How can an antibody cover exposed hydrophobic side chains while satisfying the polar groups between them? That is the problem at this largely helical site on Listeria V-type ATP synthase subunit F, where leucine, valine and phenylalanine lie among amides and charges. All structures and binding effects here are model predictions, and experiments might disagree.

Target sequence: MKIVLNKCYGGFELSLVAEFRLCQLKGVNSHDYDFDVYSKEDRADPDLIATIEELGKAANGNYSNLKIVEIPDGSDFIIIDYDGKESVICGTDLGEA

Starting antibody Fv: VH: QVQLVQSGAEVKKPGASVKVSCKASGYTDKIFEINWMRQAPGQGLEWMGWIFNQEPFAKYADKFQGRVTFTLDTSISTAYMELSRLRSDDTAVYYCAREDPDIFYLNYWGQGTLVTVSS VL: DVVMTQSPLSLPVTLGQPASISCRSSQSRSTTKPTATLHWYLQKPGQSPQLLIYKASNLYSGVPDRFSGSGSGTDFTLKISRVEAEDVGVYYCMQLVGLPTTFGQGTKLEIK

In silico complex, binder last:
Amino acid sequence: MKIVLNKCYGGFELSLVAEFRLCQLKGVNSHDYDFDVYSKEDRADPDLIATIEELGKAANGNYSNLKIVEIPDGSDFIIIDYDGKESVICGTDLGEA
Amino acid sequence: QVQLVQSGAEVKKPGASVKVSCKASGYTDKIFEINWMRQAPGQGLEWMGWIFNQEPFAKYADKFQGRVTFTLDTSISTAYMELSRLRSDDTAVYYCAREDPDIFYLNYWGQGTLVTVSS
Amino acid sequence: DVVMTQSPLSLPVTLGQPASISCRSSQSRSTTKPTATLHWYLQKPGQSPQLLIYKASNLYSGVPDRFSGSGSGTDFTLKISRVEAEDVGVYYCMQLVGLPTTFGQGTKLEIK
């Protein structure tokens, strides 16, 4: 399964075009949808993955470098944030499912 | 009511460039995409790409990458498609279409612009 | 790229009879609602394409209710319960969003 992490010291932020494309893929009005950076479901959202794959660097907010990271299918995971730079811990026995 | 009015038909020689304009009227919102399609005589619709009007960003279909450029002039509500190094199989009707930001489908189409490329 | 395959490509229909057009995408999108991106257009002779059905099953404003759309996953269908002379033209299915936006080949509906 795929998740999106920010790989630089600026925090996770989608660009305006990425937010627009995410709403297009979901078929929802952009004024009625808020991407939740704290939601595991949103970080693994197939629509978000497609948005990052389509837009590449254009998906980044002003201070972000968003990357797709693969983890084992069905894994539970925790996102670790250090000054906006993120990593993931996953597995089957310590929240590493 | 949004209307898209395109520039008139053009006849070009191989190797030339063409720039088609698409002027929007009846503006209702600030965020939109303009999509560009073409249709060769007797053929189906072919998507060429789109341009997003905010922080303008363009995405091109791989087939046209390197030959097509989309631009916007927001001061006159006009989008442009420029296709370079024309060849005879670029003869087609070129369409602009706008996506409605509330429901995300192409509900406004220009009338089409015939571009003929002949020796 | 997603390839949209329509069937049939030519559809001669007797006036007043039903018509059915299928559209199949080459891959299921990774979205949770693939119907949200599938739309149907009609291009009447000498005209620009016009929207008929959006999000697989919703009639666009002003479209007669003899038109309907259905489908899920990779398989979608447009139906006309009773074909009228004004329904002549080429029908296209399309997925607007994702990489890249693609149209089906078109289905030419004619009165026989």

Numbering runs sequentially along each chain. Each step modifies the current lead, the best design so far.

## Step 1

What follows from heavy-chain E to D at position 99, with light-chain T to L at 32 and L to I at 99?

The variant ranks worse than the start. Heavy-chain E99 hydrogen-bonds to target Q24, and light-chain L99 rests against target E54. The shorter aspartate may not reach its partner, but the variant cannot be placed reliably enough to tell.

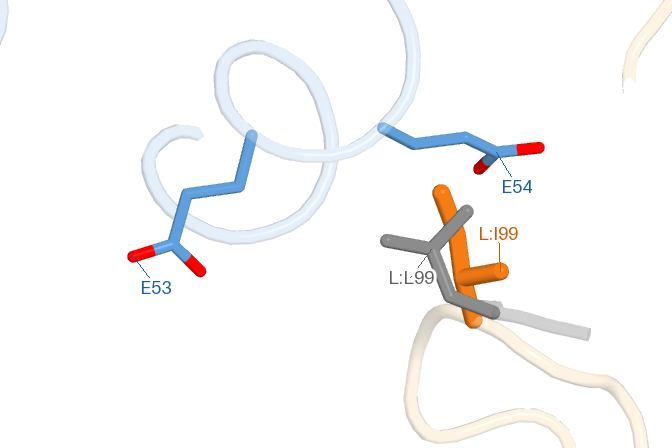
Light-chain L to I at position 99 is shown with the old side chain gray, the new one orange, and target E53 and E54 blue. Here and below, any dashes link polar atoms that lie close in one sampled model; some don't hold up in repeat predictions, and the text doesn't count them.

## Step 2

How do heavy-chain F to M at position 52, Q to V at 54 and E to L at 55 fare?

They are predicted to destabilize the complex greatly. In CDR-H2, F52 covers target L16, V17 and F20, while the other two graze the patch's edge. No dependable structure emerges, though flexible methionine may be a poor substitute for a flat ring.

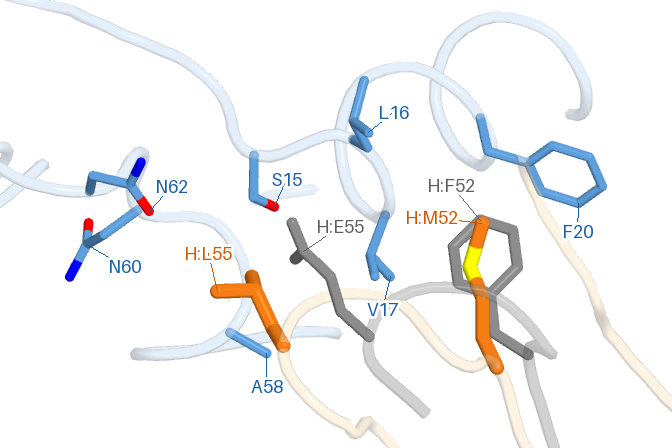
Heavy-chain F to M at position 52 and E to L at 55 appear with target S15, L16, V17 and F20.

## Step 3

What about heavy-chain F to Y at position 52, F to L at 57 and D to H at 102?

This design is far inferior by the score. Besides F52, it alters F57, which lies on target L55 and A58, and D102, which hydrogen-bonds to target N29. Its placement is uncertain, and any of the three could be responsible.

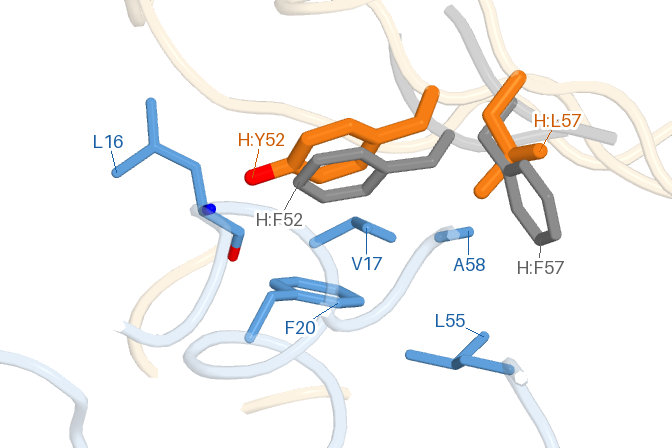
Heavy-chain F to Y at position 52 and F to L at 57 appear with target V17, F20, L55 and A58.

## Step 4

What comes of light-chain K to R at position 55, V to I at 97 and L to F at 99?

The ranking is essentially unchanged, so the start remains the current lead. R55 keeps lysine's hydrogen bond to the target G27 backbone, and F99 still meets target E54. Light-chain R29 gains a salt bridge to target D47, perhaps offsetting lost heavy-chain hydrogen bonds to target Q24 and N29.

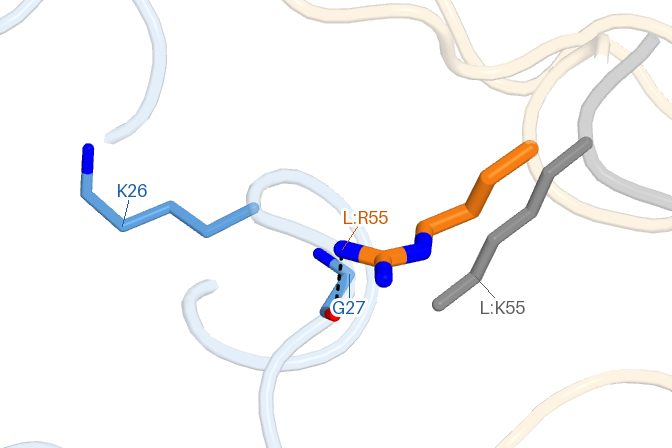
Light-chain K to R at position 55 appears with target K26 and G27.

## Step 5

How does the design respond to light-chain T to R at position 31, A to F at 36 and T to A at 37?

It ranks worse. The original CDR-L1 residues only brush target P46 and the stretch from Q24 to G27. Arginine and phenylalanine might crowd this rim, but no trustworthy structure confirms it.

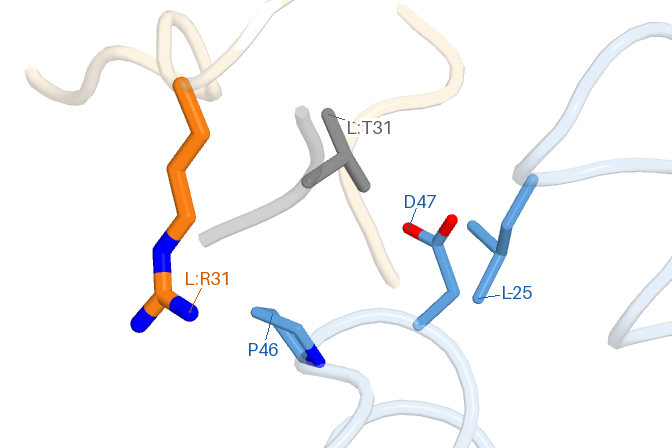
Light-chain T to R at position 31, laid onto the earlier design's pose, appears with target L25, P46 and D47.

## Step 6

What happens with heavy-chain F to L at position 104, plus light-chain K to S at 33 and V to L at 97?

The variant ranks better and becomes the current lead. In CDR-H3, L104 retains contact with target F20, C23 and Q24 but gives up V28. Light-chain 33 has no steady contact either way, and 97 stays marginal. Heavy-chain E99 trades its bond to target Q24 for contact with F20. Leucine may fit more easily, though no swap is isolated.

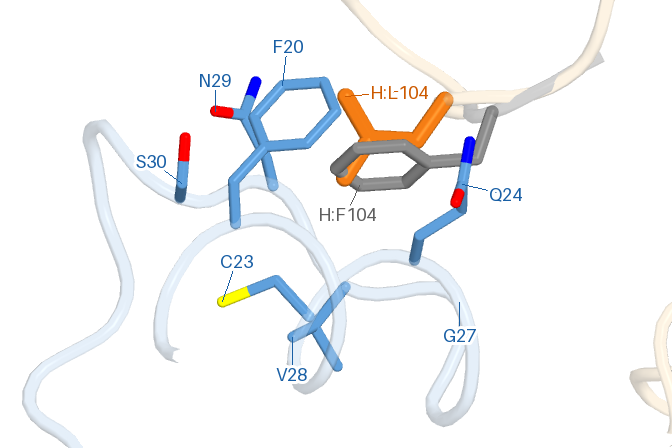
Heavy-chain F to L at position 104 appears with target F20, C23, Q24 and V28.

## Step 7

What do heavy-chain I to P at position 31, F to Y at 32 and E to T at 99 do?

Together they are predicted to stabilize the complex, and all carry forward. Each meets target F20 much as before, while heavy-chain E55 now settles against target S15 and L16, hydrogen-bonding to the L16 backbone. Proline may stiffen CDR-H1, and threonine may avoid burying a charge beside the target's ring.

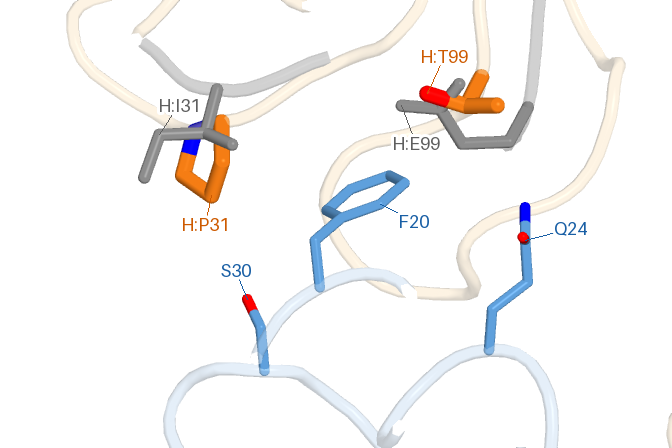
Heavy-chain I to P at position 31 and E to T at 99 appear with target F20 and Q24.

## Step 8

What if heavy-chain P to I at position 31 accompanies light-chain S to V at 30 and A to T at 36?

The result ranks far worse. Light-chain T36 gains a hydrogen bond to the target L25 backbone, and position 30 still skims target P46. However, heavy-chain I31 loosens from target F20, and heavy-chain W50 and E55 lose contacts. Gains at the rim apparently cannot repay losses at the hydrophobic patch.

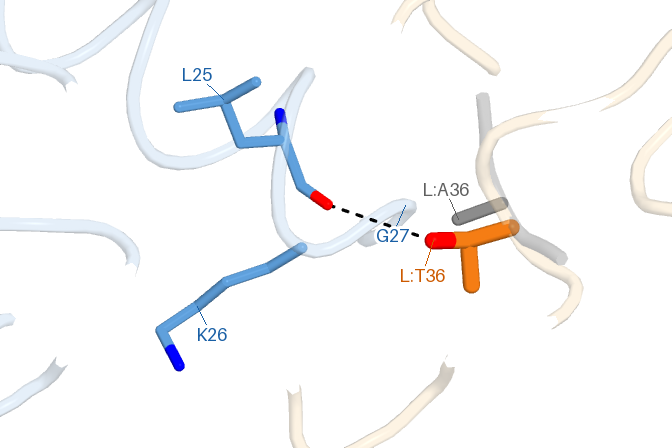
Light-chain A to T at position 36 appears with target L25, K26 and G27.

## Step 9

Where do heavy-chain Y to T at position 32 and light-chain T to V at 31 and L to F at 97 leave the design?

It is inferior by the score. All three positions make only glancing contact before and after, so the cost may be indirect. Heavy-chain E55 loses its bond to the target V17 backbone, and light-chain R29 leaves target A50.

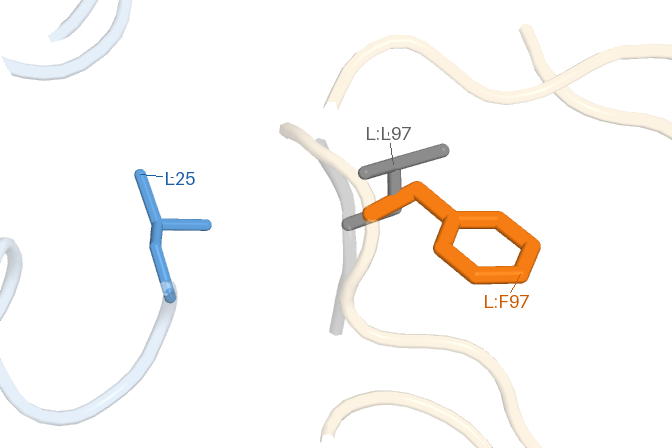
Light-chain L to F at position 97 appears with target L25.

## Step 10

What results from heavy-chain F to N at position 52, with light-chain T to S at 31 and T to R at 32?

A large destabilization of the complex is predicted, with no reliable placement. Small, polar asparagine seems ill suited to covering target L16, V17 and F20. Yet light-chain T32, which hydrogen-bonds to target K26 and D47 in the current lead, is also replaced, so the cause may be shared.

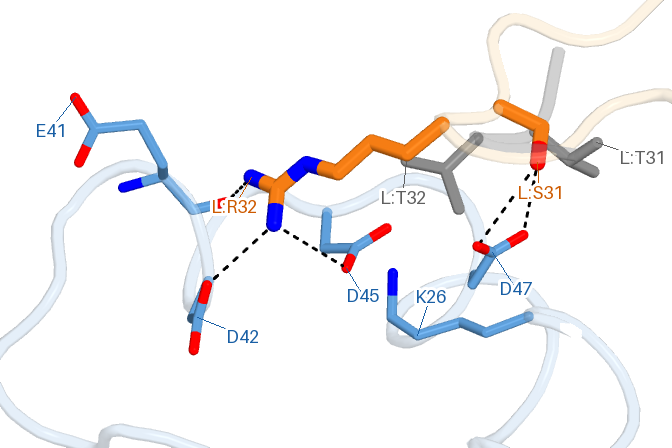
Light-chain T to R at position 32 and T to S at 31 appear with target K26, D45 and D47.

## Step 11

How does heavy-chain P to I at position 31 fare alongside light-chain A to T at 36 and T to N at 37?

It ranks far worse. Light-chain 37 exchanges packing against target L25 for hydrogen bonds to the Q24 and L25 backbone, while light-chain T36 finds no lasting partner. As in step 8, heavy-chain I31 withdraws from target F20, and heavy-chain E55 now loses both bonds to the target backbone.

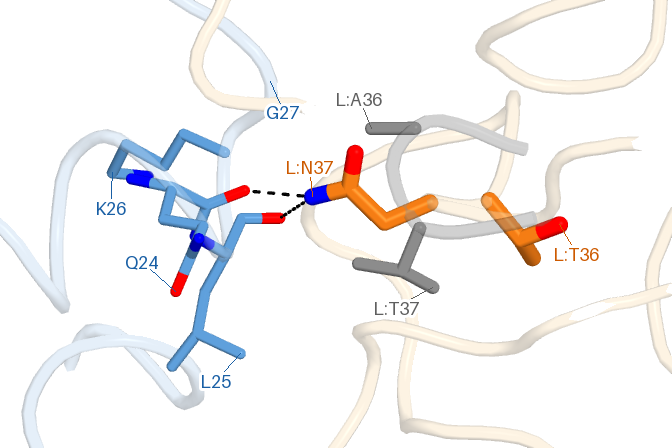
Light-chain T to N at position 37 and A to T at 36 appear with target Q24 through G27.

## Step 12

What about light-chain S to V at position 30, T to A at 32 and A to T at 36?

This variant is inferior by the score. A32 touches target P46 but lacks the hydroxyl to keep threonine's bonds with target K26 and D47. Neither V30 nor T36 holds a contact. The drop is smaller than in steps 8 and 11, which share T36, suggesting that removing heavy-chain P31 adds to the damage there.

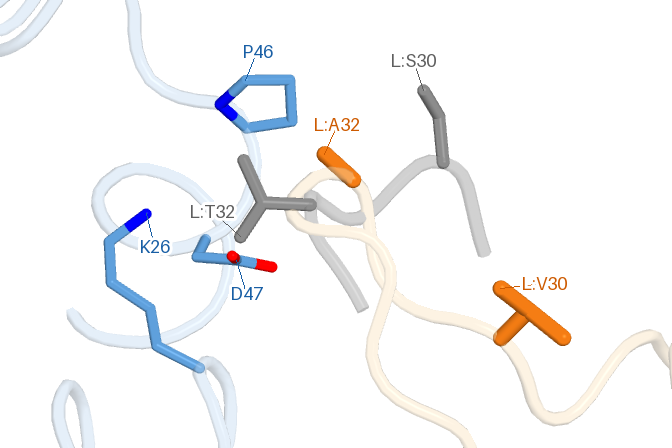
Light-chain T to A at position 32 and S to V at 30 appear with target K26, P46 and D47.

## Step 13

What follows from heavy-chain K to R at position 30 and I to M at 34, with light-chain T to Y at 101?

The design is superior by the score and becomes the current lead. Heavy-chain 30 loses a faint contact with target H31, and 34 makes no steady contact either way. In CDR-L3, Y101 hydrogen-bonds to target Q24, which threonine does not reach. That bond plausibly contributes, as may a new one between the light-chain L97 backbone and target R21.

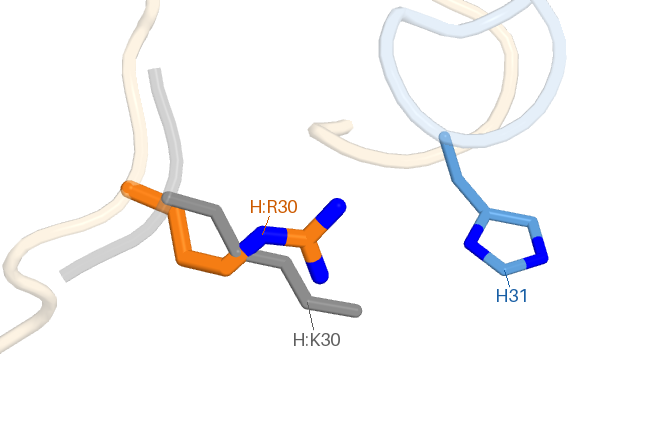
Heavy-chain K to R at position 30 appears with target H31.

## Step 14

What comes of heavy-chain L to P at position 106, plus light-chain T to A at 32 and T to V at 35?

The variant ranks about level and is not kept. Positions 106 and 35 have no steady target partner before or after. Light-chain T32 only grazes target K26 and D47 in this lead, so alanine may have less to lose than in step 12.

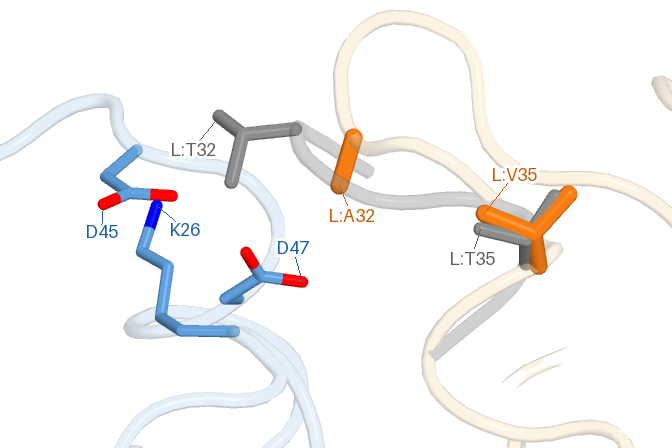
Light-chain T to A at position 32 and T to V at 35 appear with target K26, D45 and D47.

## Step 15

What happens with heavy-chain T to M at position 99 and light-chain G to H at 98 and Y to D at 101?

These swaps are predicted to destabilize the complex severely. M99 extends to target Q24 as well as F20, and H98 stays peripheral. Target Q24 loses its hydrogen bonds to light-chain 101 and the heavy-chain L104 backbone. Aspartate is probably too short, and methionine may intrude on this polar spot.

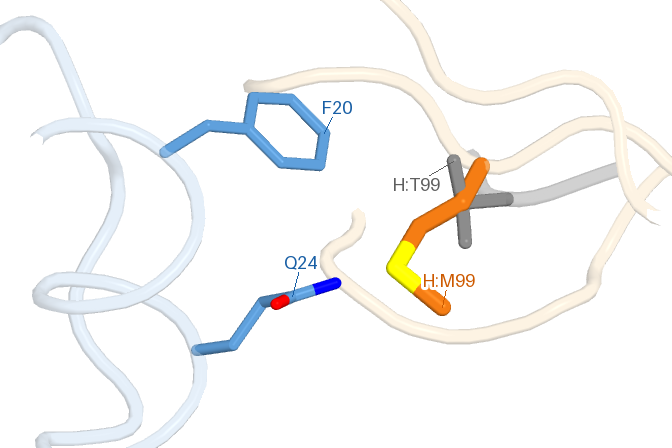
Heavy-chain T to M at position 99 appears with target F20 and Q24.

## Step 16

How do heavy-chain T to F at position 99 and light-chain K to T at 55 and L to M at 97 compare?

They rank worse. F99 also reaches target Q24, and the heavy-chain L104 backbone bond again disappears, consistent with crowding. The light-chain swaps also forfeit hydrogen bonds, from 55 to target G27 and from 97 to target R21.

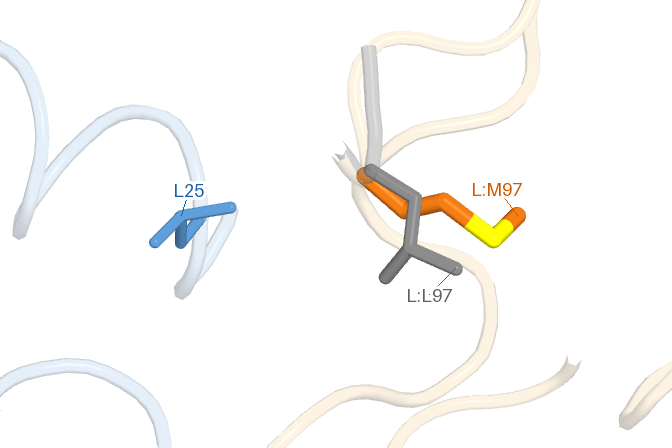
Light-chain L to M at position 97 appears with target L25.

## Step 17

What do heavy-chain F to Y at position 57 and light-chain P to G at 34 and T to V at 35 do?

They are roughly neutral by the score, and the current lead stays. Y57 covers target L55 and A58 as phenylalanine does, while G34 and V35 offer little contact. New heavy-chain hydrogen bonds to target S30 may balance the lost bond between light-chain Y101 and target Q24.

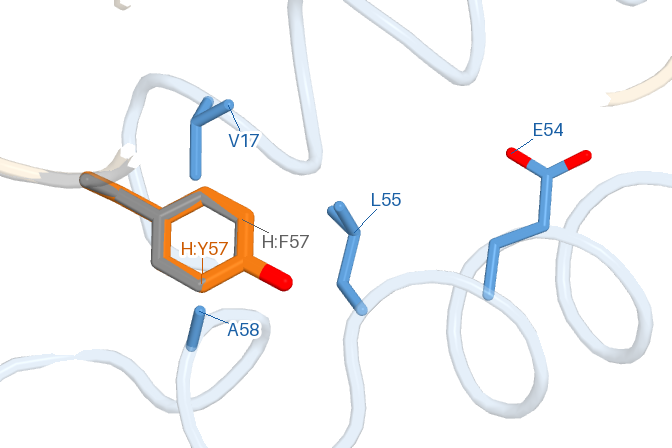
Heavy-chain F to Y at position 57 appears with target V17, E54, L55 and A58.

## What the target asks for

The best design combines the swaps from steps 6, 7 and 13. It ranks far better than the start, and its interface is predicted with moderate confidence.

Its sequence: VH: QVQLVQSGAEVKKPGASVKVSCKASGYTDRPYEMNWMRQAPGQGLEWMGWIFNQEPFAKYADKFQGRVTFTLDTSISTAYMELSRLRSDDTAVYYCARTDPDILYLNYWGQGTLVTVSS VL: DVVMTQSPLSLPVTLGQPASISCRSSQSRSTTSPTATLHWYLQKPGQSPQLLIYKASNLYSGVPDRFSGSGSGTDFTLKISRVEAEDVGVYYCMQLLGLPYTFGQGTKLEIK

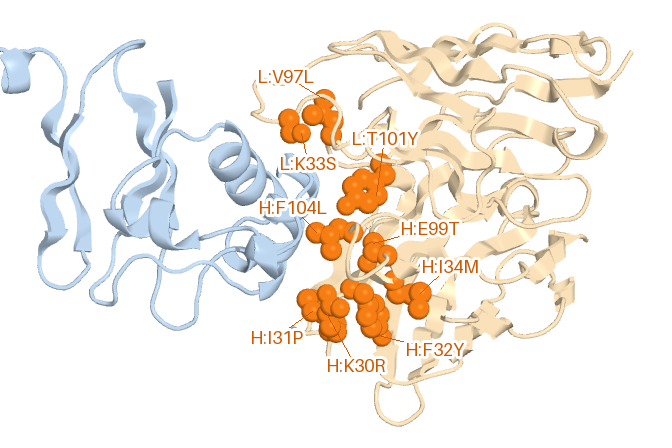
The whole complex is shown with the target pale blue, the binder pale orange, and side chains that differ from the start as orange spheres.

Because the swaps come in groups, preferences at single positions are inferences. The predictions favor heavy-chain aromatics over the target's hydrophobic patch: W50 on V17 and L55, F52 on L16, V17 and F20, and phenylalanine or tyrosine at 57 on L55 and A58. Around target F20, they favor compact, uncharged heavy-chain P31, T99 and L104.

They also favor polar partners with enough reach. Heavy-chain E33, the heavy-chain L104 backbone and light-chain Y101 hydrogen-bond to target Q24. Heavy-chain E55 and K59 and a long basic residue at light-chain 55 engage the target backbone, while light-chain R29 pairs with target E54.

The predictions argue against replacing heavy-chain F52 or P31, placing a bulky hydrophobe at heavy-chain 99, or gaining hydrogen bonds at the light-chain rim at the expense of contacts with target L16, V17 and F20.